Interviewer: The target is a peroxiredoxin C-terminal domain-containing protein from Acariformes, with this sequence: MLDANASNTLTVRAVFIIGPEKKVRAVISYPASTGRNFDEILRVVDSLQVTDKKQGLVTPVEWKVGGEYLVKPGCDAPKDARVVPLPSGKEYLKFTKGGD

The starting design is a 91-residue minibinder: MFLAEFDNDGNPRILRVDEKKGKGVVKVIKDGKAEVLERKKNKPARELLYDFLKEIDKYPPVSEKEVKRFLRREKLIQKLLYKVEEKEFNQ

This is the structural model for those sequences.
């Protein structure tokens, strides 16, 4: 498979998400042929903002705005946390609506 | 919060949104300077972000080289974003 930089001039549409410390937090780059989903770009913004405010929480796979958060392993879970059993018996999967 | 993309001439356009005040400022970085293109007020942050993204669809795509250049220039971009009267937007 040829390197895109070696075989053609690849054109893209890129969005940079820059945080409050004026550092780039995410880059979302699309081939020019792919229509962008603006809701997805804004979903990334929401995830970054929420997890910046809520120490110890991350957004899980397939997260939608308003959905549950995943508690980082080793972090204290809120009282409302829902623990999903794993076959191993370990409690890595702890979900919460917001830690209130 | 800031979103950045490239304008018709390949210059970075950067939106700063103050969600609490419902304000947005669009700047372009050209010739080592950040110049205000537009100020918006009395709008929810999501609408400001959406409008900014829709405006970008009017512009041609850029090379991956331009994307890499933007990332290498992050420190310069930080300086330029700090030059504006930022106290109203940092709260």
């Amino acid at each position: 498979m040829l390197d895109a930089n070696a075989s053609n001039t690849l054109t893209v549409r890129a969005v940079f998400i820059i945080g409050p410390e004026k550092k780039v937090r995410a880059v979302i780059s699309y081939p020019a042929s792919t229509g962008r989903n603006f809701d997805e770009i804004l979903r990334v913004v929401d995830s970054l903002q929420v997890t910046d405010k809520k120490q110890g929480l991350v957004t899980p796979v397939e997260w939608k705005v308003g959905g549950e958060y995943l508690v980082k392993p080793g972090c204290d879970a809120p009282k409302d946390a829902r623990v999903v059993p794993l076959p191993s018996g370990k409690e890595y999967l702890k979900f919460t609506k917001g830690g209130d | 919060m800031f979103l950045a993309e490239f304008d018709n001439d390949g210059n970075p356009r950067i939106l700063r949104v103050d969600e609490k005040k419902g304000k947005g400022v669009v700047k372009v970085i050209k010739d080592g300077k950040a110049e205000v293109l537009e100020r918006k007020k009395n709008k929810p942050a999501r609408e400001l972000l959406y409008d900014f993204l829709k405006e970008i669809d009017k512009y041609p795509p850029v090379s991956e080289k331009e994307v890499k250049r933007f990332l290498r220039r992050e420190k310069l971009i930080q300086k330029l974003l700090y030059k504006v009267e930022e106290k109203e937007f940092n709260q």

Where do they meet?

Designer: The binder's first strand pairs with the target strand bearing F16 and I18. Its first helix covers target F38, I41 and L42, while its second lies across target F16, V24 and K22. All structures and binding effects here are predictions from modelled interfaces, not measurements. Each design is compared with the template, the best so far.

Interviewer: What happens with F6N and E74S?

Designer: Binder F6 rests on target F16, and E74 touches target K23 and V24, hydrogen-bonding to the latter's backbone. The design ranks lower and has no reliable placement. Lost aromatic packing or serine's shorter reach could be responsible.

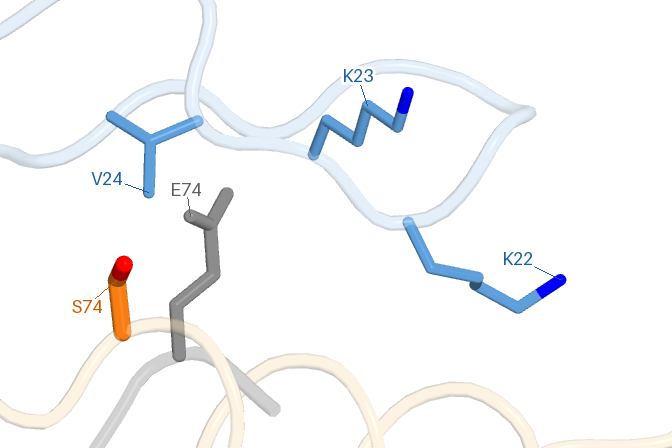
E74S near target K22, K23 and V24, with the old side chain gray, the new one orange and target residues blue. Dashes in these pictures mark polar contacts in a single prediction; the description keeps to bonds found in a majority of the models.

Interviewer: And L3H?

Designer: L3, on the binder's first strand, sits against target I17. With histidine, the design is expected to be a weaker binder. Its pose is uncertain, but a polar ring probably suits this hydrophobic patch poorly.

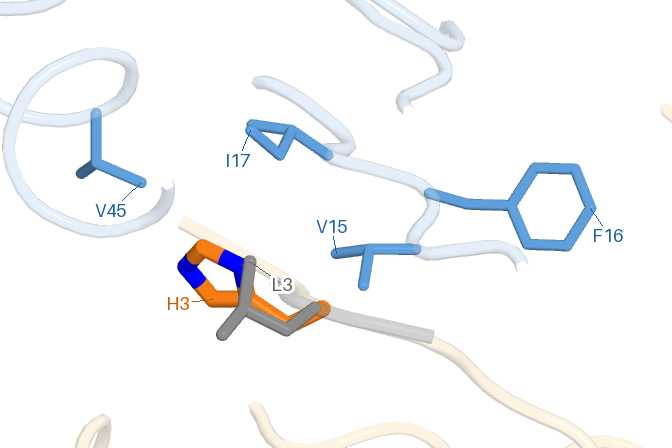
L3H beside target V15, I17 and V45.

Interviewer: What about K54Y with V62A?

Designer: K54 in the first helix leans on target F38, and loop residue V62 makes a backbone hydrogen bond with target V12. This pair ranks lower, without a dependable pose. Alanine can form the same backbone bond, so that contact doesn't explain the drop.

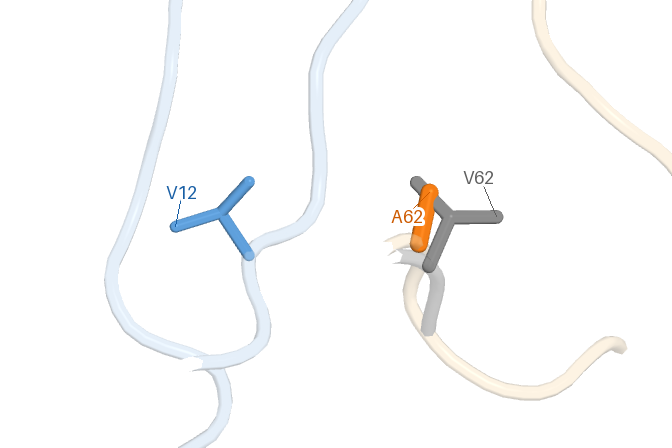
V62A next to target V12.

Interviewer: How do L3Q and E64M fare?

Designer: L3 meets target I17, while E64 in the second helix touches target L10 and V12. The design ranks far lower, and no clear interface emerges. Polarity at binder position 3 is again a suspect, though M64 may contribute.

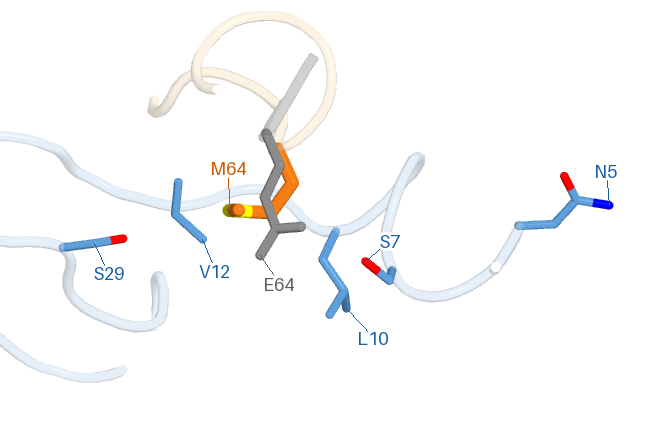
E64M near target L10, V12 and S29.

Interviewer: What do Y50E and Q78S do?

Designer: Y50 covers target F38 and L42; Q78 touches target K22 and hydrogen-bonds to the target's E21 backbone. A weaker binder is expected. E50 keeps only L42, while S78 moves its hydrogen bond to K22's backbone. Uncovering hydrophobic F38 is a plausible cost, but the effects aren't separated.

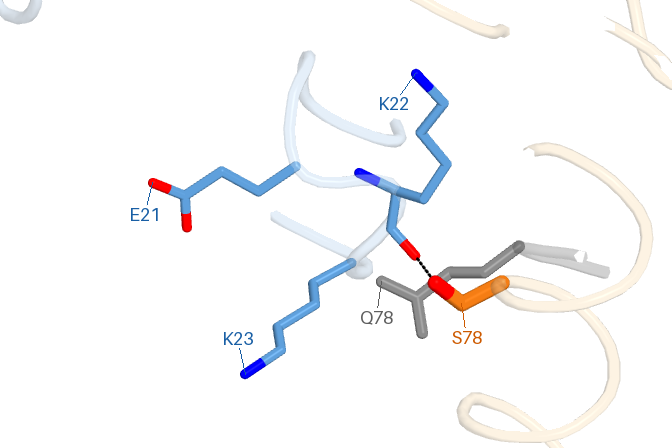
Q78S beside target E21, K22 and K23.

Interviewer: And R46F with E74N?

Designer: R46 in the first helix lies on target L42 and forms a salt bridge with target D39; E74 bonds to the target's V24 backbone. The result ranks far lower and cannot be placed reliably. Phenylalanine cannot form a salt bridge, and asparagine may be too short.

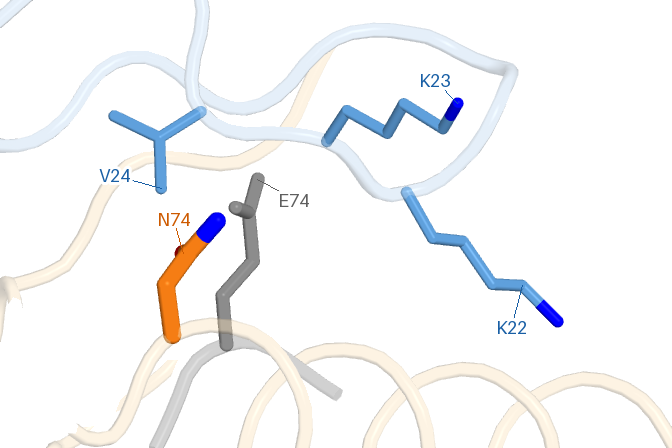
E74N near target K22, K23 and V24.

Interviewer: What about F2N alone?

Designer: F2 pairs its backbone with target I18 and contacts target I18 and K22. This design ranks higher and becomes the template. N2 keeps the backbone bond without the packing, and binder M1 gains target G19, P20 and L48, although binder Q78 and L81 lose contacts. Removing the ring may let the strand's end settle better.

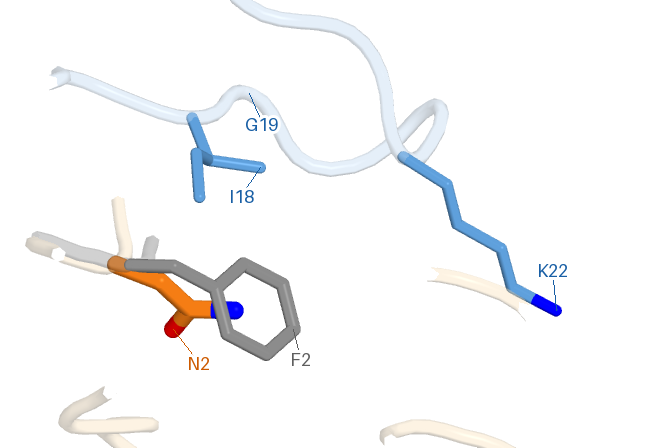
F2N beside target I18, G19 and K22.

Interviewer: How about K27I with E74Q?

Designer: K27, in the binder's third strand, has no persistent target contact; E74 lies against target K23 and V24. The pair ranks higher, and both mutations enter the template. Q74 touches V24 without the backbone bond, binder Q78 regains its bond to target E21, and binder R16 nears the like-charged target K22. Keeping glutamate's length without its charge may help, but I27 could also matter.

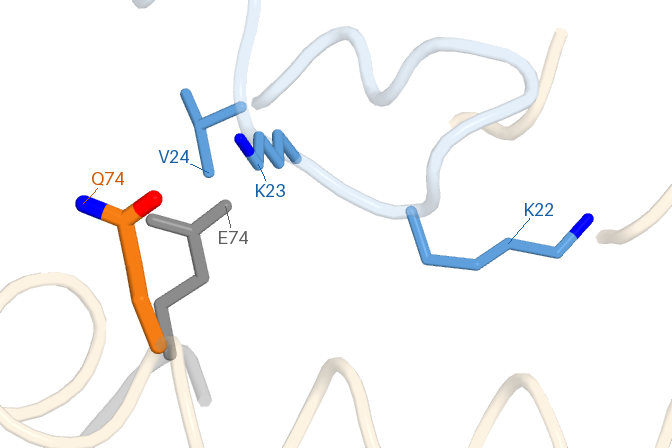
E74Q near target K22, K23 and V24.

Interviewer: What comes of R46Y and L71G?

Designer: In this template, R46 touches target L42 and bridges to target D46, while L71 covers target F16 and V24. The design is expected to be a much weaker binder, with no trustworthy pose. Tyrosine removes the charge, and glycine probably costs both packing and helix stability.

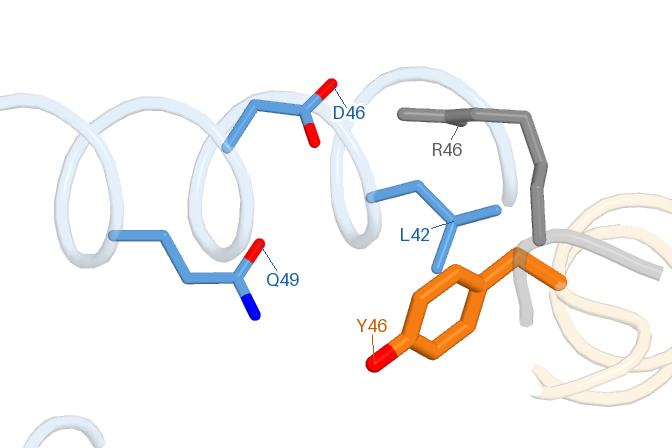
R46Y laid onto the template's pose, near target L42, D46 and Q49.

Interviewer: And F70S?

Designer: F70 in the second helix rests on target F16. The design ranks about the same, so the template stays. Serine still reaches F16 as other contacts shift, suggesting that the ring is dispensable.

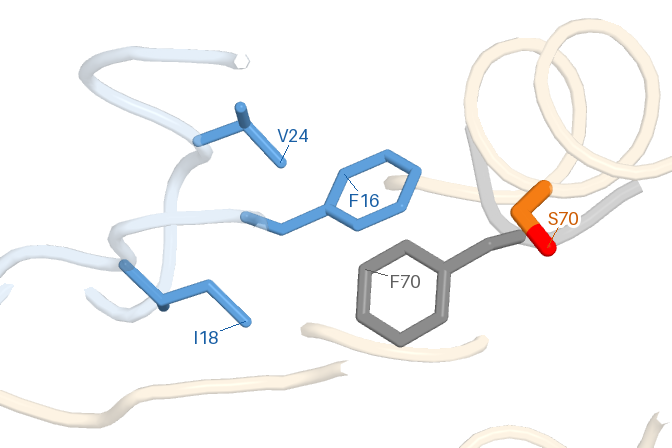
F70S near target F16, I18 and V24.

Interviewer: What about A4Y with P60D?

Designer: A4 touches target F16 and pairs with its backbone; loop residue P60 only grazes target R13. Together the mutations rank lower. Y4 keeps its contacts and adds target I18, D60 stays peripheral, and binder Y82 loses target E21. Tyrosine's bulk or a looser loop might explain it.

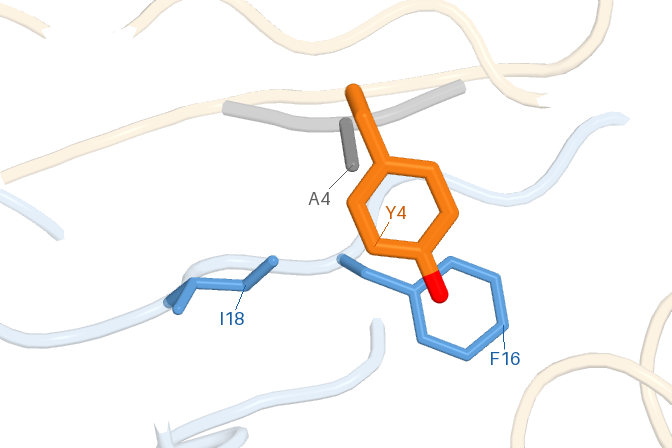
A4Y beside target F16 and I18.

Interviewer: How do E5P and L53D turn out?

Designer: E5 touches target A14 and forms a salt bridge with target R36; L53 nestles among target F38, I41 and L42. This design ranks far lower, its placement unresolved. Burying a charge is probably costly, and proline may disrupt the strand.

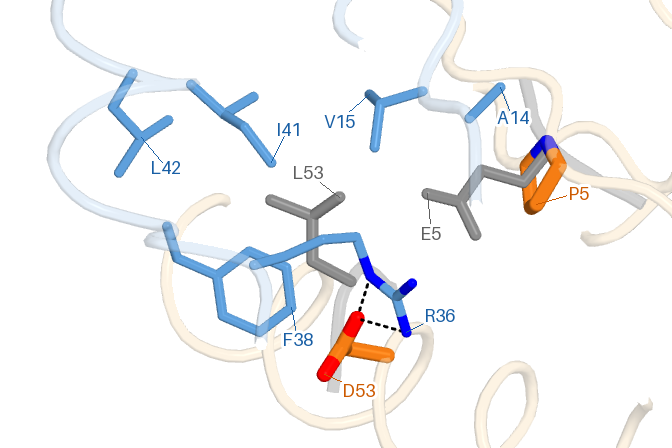
L53D and E5P with target A14, R36, F38, I41 and L42.

Interviewer: And M1Q with D57N?

Designer: M1 contacts target G19, V45, L48 and Q49. D57, in the first helix, bonds to the target's R13 backbone, bridges to its R36 and touches its F38. A much weaker binder is expected, and no convincing pose appears. Losing either methionine's hydrophobicity or aspartate's charge could account for that.

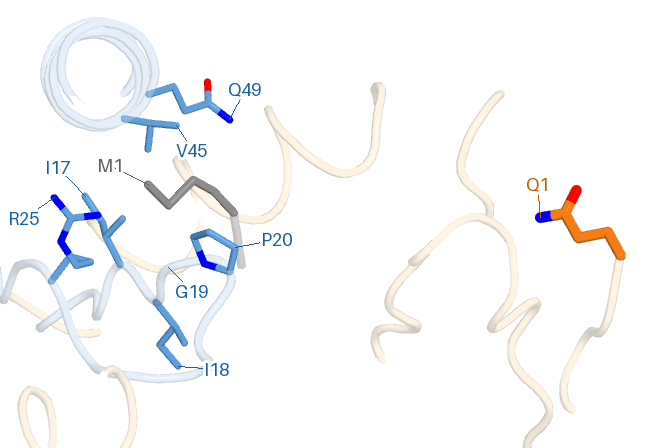
M1Q laid onto the template's pose, near target G19, V45 and Q49.

Interviewer: What does Y82F do?

Designer: Y82, in the second helix, lies along target E21 and K22 and hydrogen-bonds to E21's backbone. The ranking is essentially unchanged, and the template keeps tyrosine. F82 preserves the packing without the bond, so the hydroxyl seems to add little.

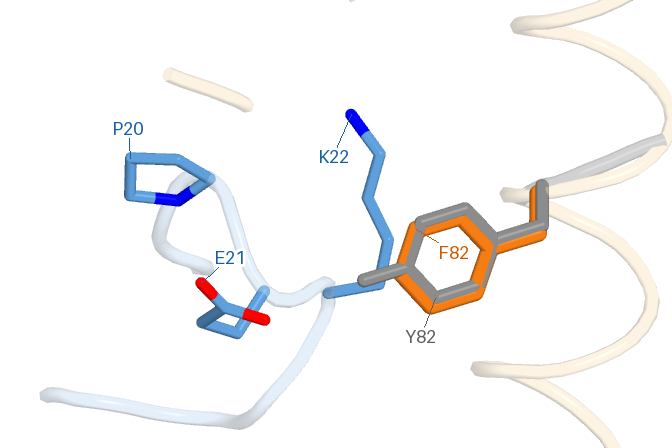
Y82F beside target P20, E21 and K22.

Interviewer: What about L3T and I56K?

Designer: L3 sits against target V15 and I17, while I56 just brushes target R13. The design ranks far lower. T3 loses I17 and only skims target V15 and F16, and K56 presses against the positive target R36. Poorer hydrophobic filling and charge repulsion may both contribute.

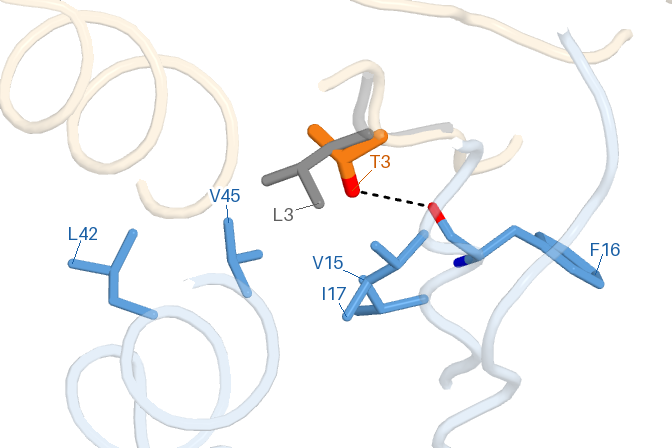
L3T near target V15, F16 and I17.

Interviewer: And N2L with E5G?

Designer: N2 now touches target I18 as well as pairing with its backbone; E5 contacts target A14 and R36. This design is expected to be a stronger binder and becomes the template. L2 holds I18 and adds target K22, while G5 gives up the salt bridge and binder M1 loses contacts. Leucine may supply packing without phenylalanine's bulk, though glycine's share is unknown.

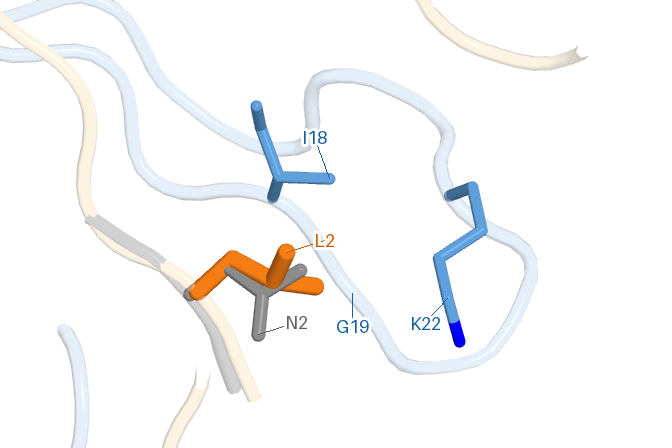
N2L beside target I18, G19 and K22.

Interviewer: How does D57V fare?

Designer: D57 engages target R13, R36 and F38. With valine, the design ranks lower. Only the F38 contact survives, which suggests that the salt bridge, the hydrogen bond or both matter, consistent with the design containing D57N.

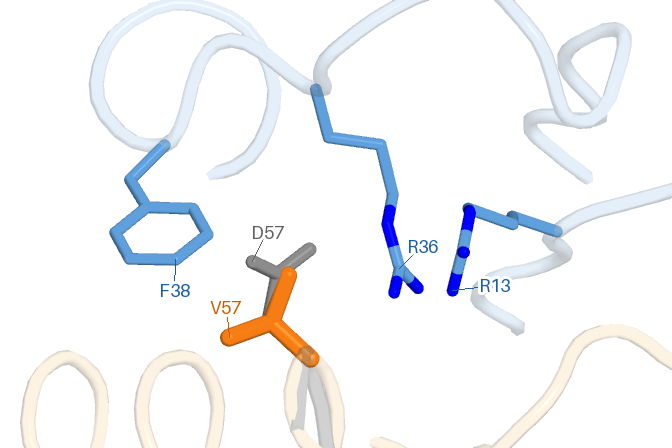
D57V among target R13, R36 and F38.

Interviewer: And E64K?

Designer: E64 touches target L10 and V12. The design ranks about level with the template, which is retained. K64 keeps V12 and forms a backbone bond with L10, while binder D57 loses its bond to target R13. The sign of the charge here appears unimportant.

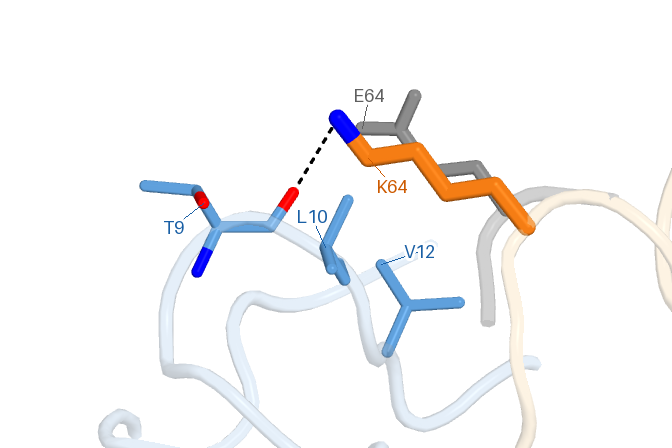
E64K near target T9, L10 and V12.

Interviewer: Which design is best overall?

Designer: The one carrying F2L, E5G, K27I and E74Q. It ranks far higher than the start and has a confidently predicted interface: MLLAGFDNDGNPRILRVDEKKGKGVVIVIKDGKAEVLERKKNKPARELLYDFLKEIDKYPPVSEKEVKRFLRRQKLIQKLLYKVEEKEFNQ

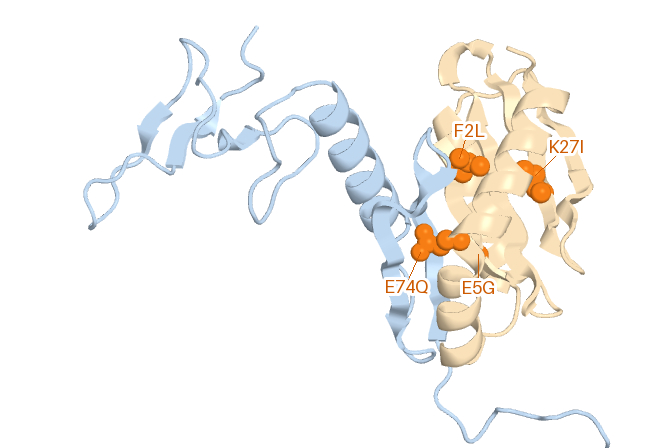
The final complex, with the target pale blue, the binder pale orange and side chains that differ from the start as orange spheres.

Interviewer: So what does this target want from a binder?

Designer: The predictions favor a strand whose positions 2 and 4 pair with the backbone of target I18 and F16, with leucine at binder position 3 against target I17. At binder position 2, asparagine outranks phenylalanine, and leucine does better still alongside G5. They also favor aspartate at 57, facing target R36.

Paired mutations give less direct support for hydrophobic Y50 and L53 over target F38 and L42, L71 over target F16 and V24, positive R46 near the target's acidic residues, and glutamine at 74. Binder positions 64, 70 and 82 tolerate lysine, serine and phenylalanine, respectively.

The predictions argue against polar residues at binder position 3 and against losing the charge at 57. More tentatively, they disfavor acids on the target's hydrophobic helix, lysine beside its R36, proline in the pairing strand and glycine at binder position 71.